# A minibinder for tubulin-specific chaperone A, one mutation at a time

We begin with a helical minibinder of 88 residues, lying against the helices of its target, tubulin-specific chaperone A from the leotiomyceta fungi.

Here is the target, possibly one domain of the full protein: MAPPSQLAIATSAVTRLVKEEASYHKELEQQQARLEKLKQVSSDEENAEWNLKQENRALDETKAMFPQLRKRIQESLAKLEQQLAQGEQNSPEEVTKAQDAVASAKNAIKETS

And here is our starting design: SSEEEREREEKEFRKLLQYIEEAEREGVPEDRRYILLAILVILRRIMAAGKEDLVSELQSIFEAALSSDEDAYDAILDQLDEVVFRID

Every structure and binding outcome we discuss is a computational estimate, and none has been measured.

The binder's helix 2 runs through the middle of the interface, where its Leu37, Ala38 and Val41 gather around target Met65, and its Arg44 and Arg45 pair with target Glu61 and Glu27. On one flank, helix 4 offers acidic side chains to target Arg16 and Arg72. On the other, Glu21 of helix 1 pairs with target Arg57. Each step mutates the best design so far, which we call the working design.

## Step 1: A38K

We first put lysine in place of binder Ala38, a small helix 2 residue touching target Met65. The variant scores about level with the working design, so alanine stays. Lysine keeps that contact and forms a salt bridge with target Glu20, but helix 4 loses its bridges to target Arg16 and Arg72. Gain and loss may simply cancel.

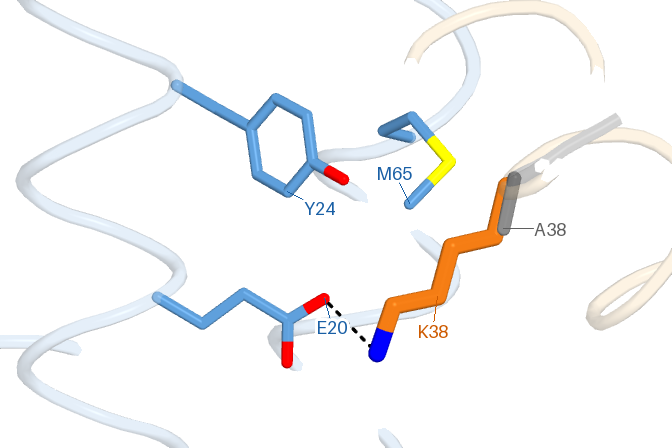
A38K beside target Glu20, Tyr24 and Met65, with the old side chain gray, the new one orange and target residues blue. Each close-up shows one of several predicted models, with close polar atoms joined by dashes; the text follows the consensus of the predictions, so the two can differ.

## Step 2: L37F

Next door, binder Leu37 nestles among target Glu61, Ala64 and Met65. With phenylalanine here, predicted affinity is far lower, and we keep leucine. The variant cannot be placed reliably on the target, so we have no new contacts to read. A rigid ring is plausibly too bulky for this spot.

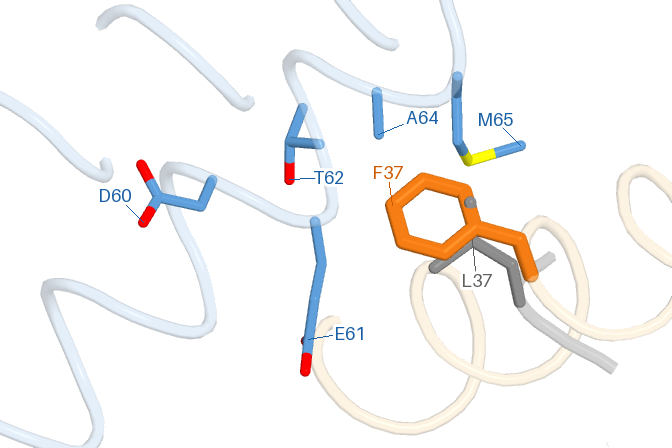
L37F laid onto the earlier design's pose, near target Glu61, Ala64 and Met65.

## Step 3: R45I

Farther along helix 2, isoleucine replaces Arg45, which hydrogen-bonds to the target's Ser23, lies against its Tyr24 and pairs with its Glu27. Predicted affinity hardly moves, and the working design stands. Isoleucine gives up the polar bonds but still touches Tyr24 and Glu27. Binder Ile42 also settles against Tyr24, while binder Leu40 leaves target Glu61. Nonpolar contact can apparently make up for the missing charge.

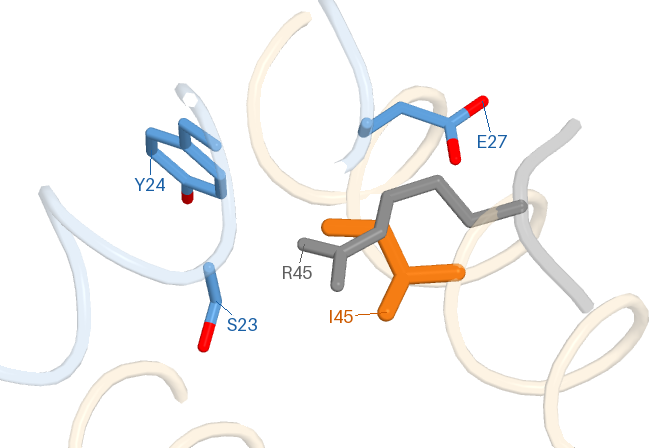
R45I with target Ser23, Tyr24 and Glu27.

## Step 4: L40F

Now consider Leu40 of helix 2, resting against target Glu61, and make it phenylalanine. This mutation underperforms badly in silico and is dropped. The ring still touches Glu61, and the distant binder Asp88 loses its hydrogen bond to target Ser23. Those contacts do not really explain so large a fall.

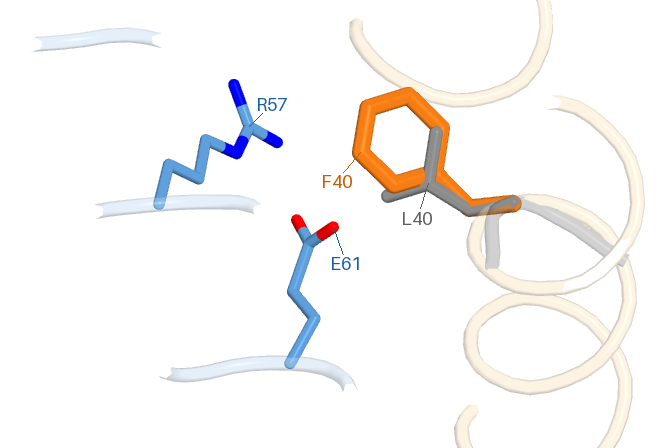
L40F with target Arg57 and Glu61.

## Step 5: R44W

Arg44, also on helix 2, hydrogen-bonds to the target's Gln54, touches its Ala58 and forms a salt bridge with its Glu61. Substituting tryptophan is predicted to weaken binding greatly, so arginine remains. No dependable arrangement of the complex emerges. The likely trouble is a broad, neutral ring where a flexible, positive side chain met an acid.

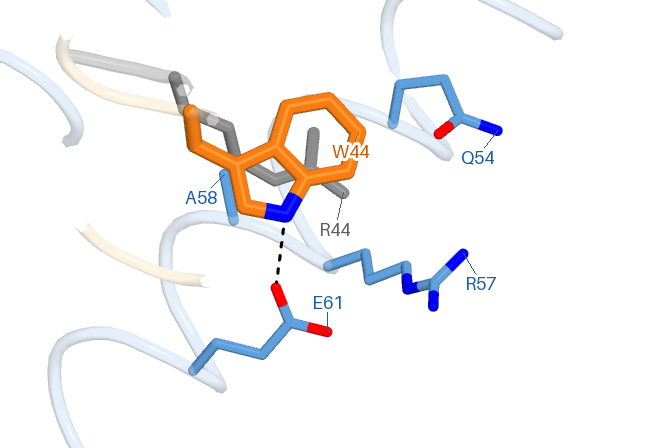
R44W with target Gln54, Arg57, Ala58 and Glu61.

## Step 6: I42V

Here we trim Ile42, a helix 2 residue that only grazes target Tyr24, to valine. The computed result is essentially a tie, and we stay with isoleucine. Valine grazes Tyr24 too, and binder Arg44 sits more snugly against target Glu61. This position seems too peripheral for a methyl group to matter.

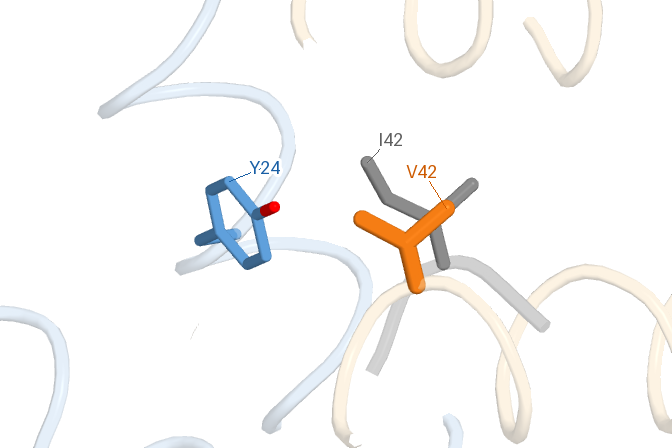
I42V beside target Tyr24.

## Step 7: R45G

We return to binder Arg45, with its contacts to target Ser23, Tyr24 and Glu27, and try glycine. The variant scores far below the working design and is set aside. Its position on the target is uncertain. Unlike isoleucine, glycine offers nothing to lay against Tyr24, and its flexibility may also unsettle helix 2.

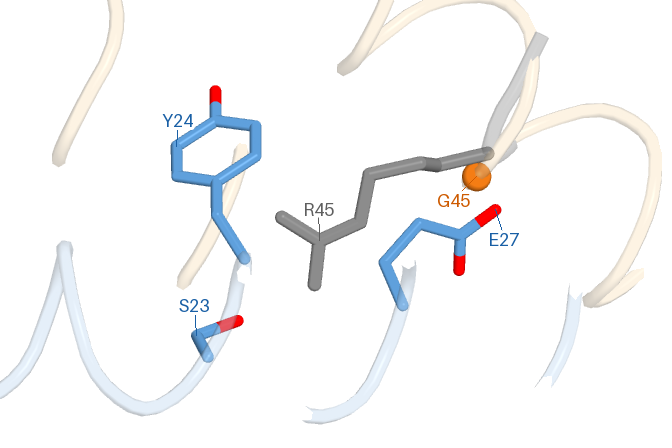
R45G laid onto the earlier design's pose, with target Ser23, Tyr24 and Glu27.

## Step 8: R45K

What about lysine for that same arginine, facing target Ser23, Tyr24 and Glu27? Predicted affinity is lower, so arginine stays. Lysine preserves the salt bridge to Glu27 but lets go of Ser23 and Tyr24, and binder Glu82 and Phe85 lose target Arg16. Taken together, isoleucine, glycine and lysine suggest that covering Tyr24 matters more here than carrying a positive charge.

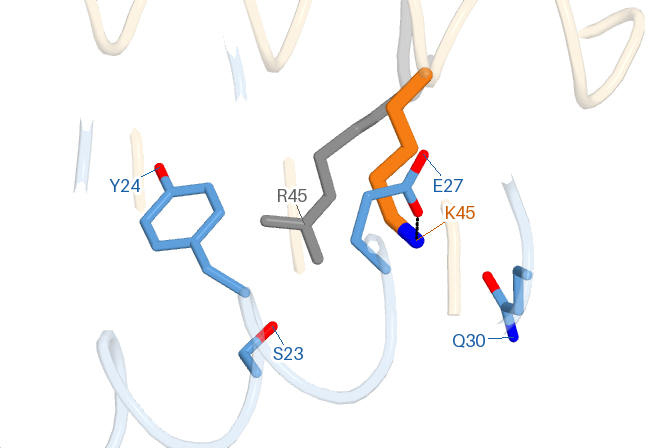
R45K with target Ser23, Tyr24, Glu27 and Gln30.

## Step 9: Y34K

Near the beginning of helix 2, Tyr34 leans on target Gln68, and we change it to lysine. In silico the variant underperforms by a wide margin, and we discard it. The model gives no trustworthy placement, but we can suspect that a slender, charged chain is a poor substitute for the ring's flat surface.

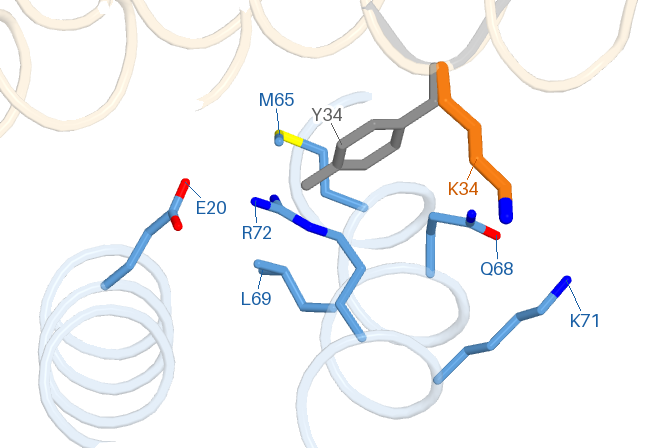
Y34K laid onto the earlier design's pose, near target Met65, Gln68, Lys71 and Arg72.

## Step 10: R14L

Over on helix 1, Arg14 just brushes target Trp50. Leucine in its place leaves predicted affinity about where it was, and is not adopted. It finds no lasting contact with the target. Elsewhere, binder Arg44 closes in on target Glu61, and target Arg16 trades binder Glu82 and Phe85 for Asp78. Position 14 probably contributes little either way.

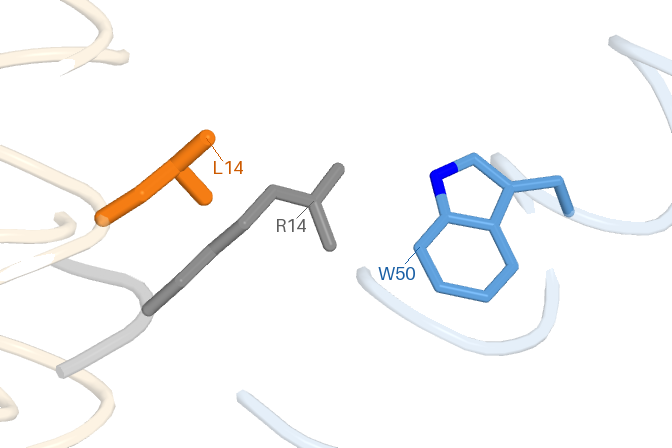
R14L beside target Trp50.

## Step 11: Y34P

Back at binder Tyr34, against target Gln68, the replacement this time is proline. The mutation is predicted to weaken binding sharply, and we leave it behind. Again the complex is too uncertain to inspect. Proline removes the aromatic ring and cannot donate a backbone hydrogen bond, so both the contact and the helix may suffer.

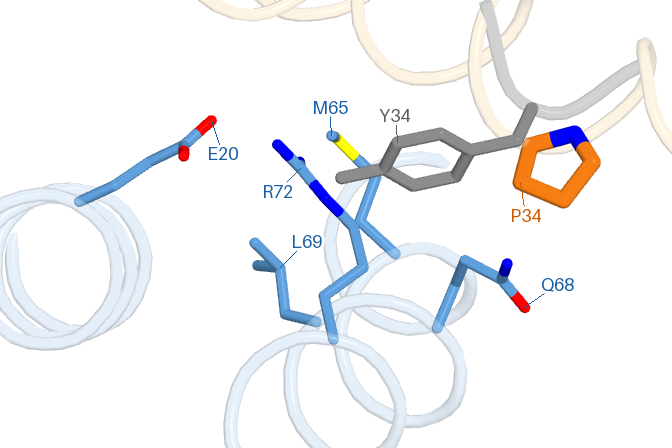
Y34P laid onto the earlier design's pose, near target Met65, Gln68 and Leu69.

## Step 12: V41A

Val41 sits in the middle of helix 2, touching target Tyr24, Glu61 and Met65. Changed to alanine, it gives a variant that scores far below the working design, so valine is retained. We get no reliable bound structure, though losing valine's branches would plausibly leave a hollow at the center of the interface.

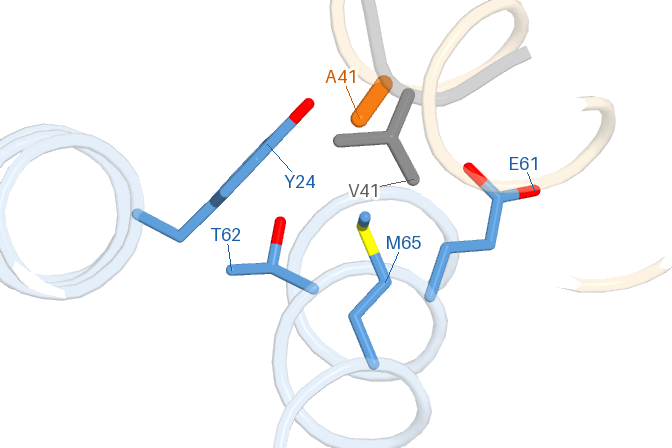
V41A with target Tyr24, Glu61, Thr62 and Met65.

## Step 13: Y34F

Now binder Tyr34, the neighbor of target Gln68, becomes phenylalanine. Predicted affinity is higher, and this becomes our working design. The ring keeps Gln68 and also reaches target Met65, although binder Asp88 loses its hydrogen bond to target Ser23. Alongside lysine and proline, this suggests that the site favors an aromatic ring, and that one without a hydroxyl sits more comfortably beside the nonpolar methionine.

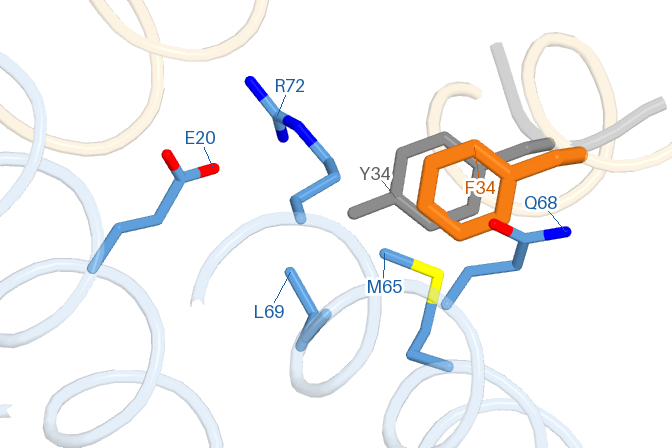
Y34F with target Met65, Gln68, Leu69 and Arg72.

## Step 14: A38K

With Phe34 in place, lysine again replaces binder Ala38 beside target Met65. The variant underperforms the working design in silico, and we keep alanine. As before, lysine touches Met65 and pairs with target Glu20, while helix 4 loses its bridges to target Arg16 and Arg72. This time binder Asp81 also leaves Glu20, and Phe34 picks up Arg72. Lysine may be displacing helix 4, at a cost that depends on its neighbors.

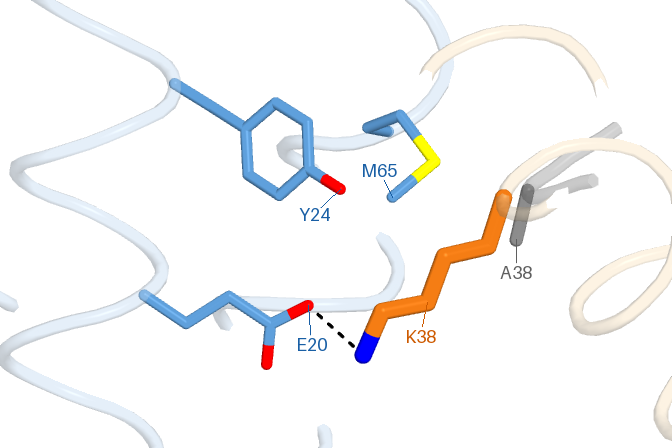
A38K with target Glu20, Tyr24 and Met65.

## Step 15: L17R

The binder's Leu17, on helix 1, makes only glancing contact with target Gln54. Arginine here is predicted to strengthen binding, and we carry it forward with Phe34. The new side chain hydrogen-bonds to Gln54, lies along target Arg57 and forms a salt bridge with target Glu61. Binder Arg44 gives up its own bond to Gln54 but no longer sits close to Arg57. The longer reach to polar partners seems to outweigh the repulsion between Arg17 and Arg57.

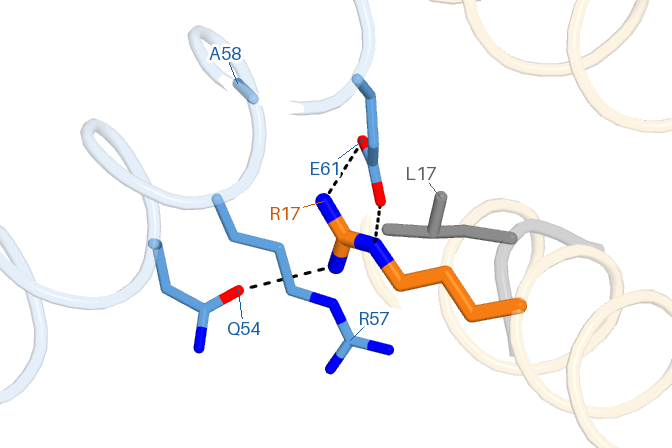
L17R with the old binder laid onto the new pose, near target Gln54, Arg57 and Glu61.

## Step 16: F85D

On helix 4, Phe85 now lies across target Arg16 and Glu20, and we exchange it for aspartate. This scores below the working design, so the ring stays. Aspartate pairs with target Lys19, and binder Asp31 and Phe34 gain contacts. However, the helix 4 bridges to target Arg16 and Arg72 disappear, and binder Ala38 leaves target Met65. The new ion pair probably cannot repay those losses and the missing ring.

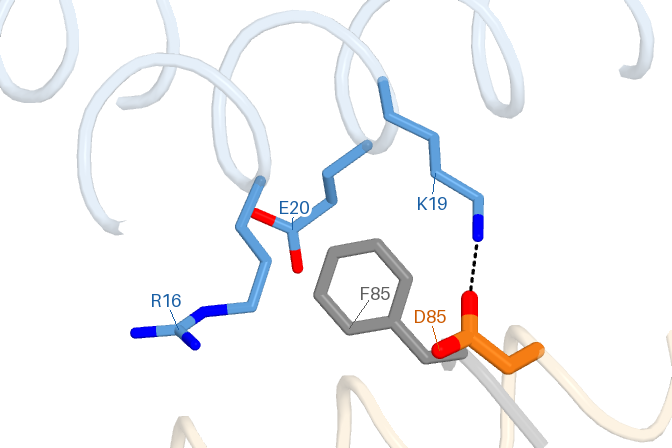
F85D with target Arg16, Lys19 and Glu20.

## Step 17: V41I

Binder Val41 currently touches target Tyr24, Glu61, Thr62 and Met65, and we make it isoleucine. Predicted affinity is far lower, and the mutation is rejected. Isoleucine holds only Tyr24 and Met65, binder Arg45 slips off Tyr24, and binder Glu30 and Asp31 pair with target Lys71 and Arg72. The extra bulk may shift the whole binder. With alanine also faring poorly, the space looks closely matched to valine.

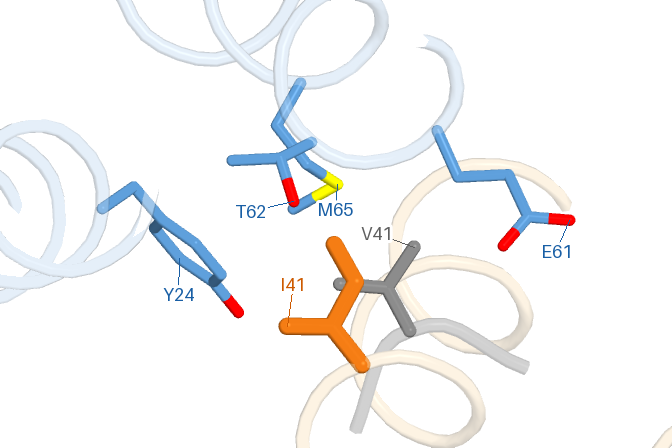
V41I with target Tyr24, Glu61, Thr62 and Met65.

## L17R and Y34F together

Our best design carries Y34F and L17R. It scores far above the start, and its interface is predicted with confidence.

Here is its sequence: SSEEEREREEKEFRKLRQYIEEAEREGVPEDRRFILLAILVILRRIMAAGKEDLVSELQSIFEAALSSDEDAYDAILDQLDEVVFRID

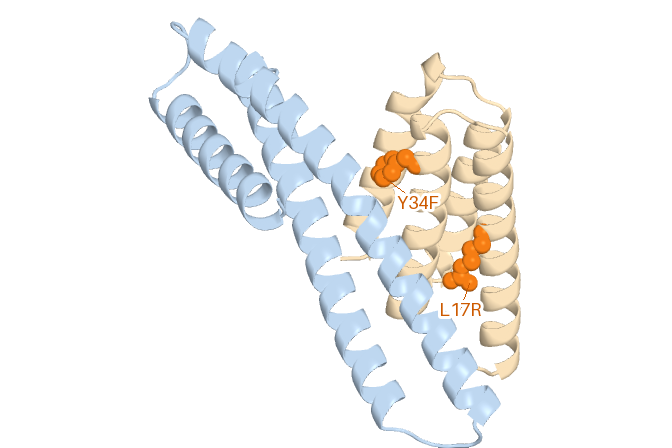
The whole final complex, with the target pale blue, the binder pale orange and the L17R and Y34F side chains as orange spheres.

So what does this target want? The predictions favor a closely fitted nonpolar center on helix 2, around target Met65 and Tyr24: phenylalanine at binder position 34, leucines at 37 and 40, a small alanine at 38 and valine at 41. At binder position 45 they favor a side chain that covers Tyr24, as both arginine and isoleucine do.

Around that center, they favor binder arginines at 17 and 44, facing target Glu61. On helix 4, they favor a ring at 85 over aspartate, with the acids at 81 and 82 still paired to target Arg72 and Arg16. Binder positions 14 and 42 tolerate the changes tried.

They disfavor bulky rings at binder positions 37, 40 and 44, lysine or proline at 34, glycine or lysine at 45, and either shrinking or enlarging Val41. They also give no reward for a new salt bridge, at 38 or 85, that comes at the expense of existing ones.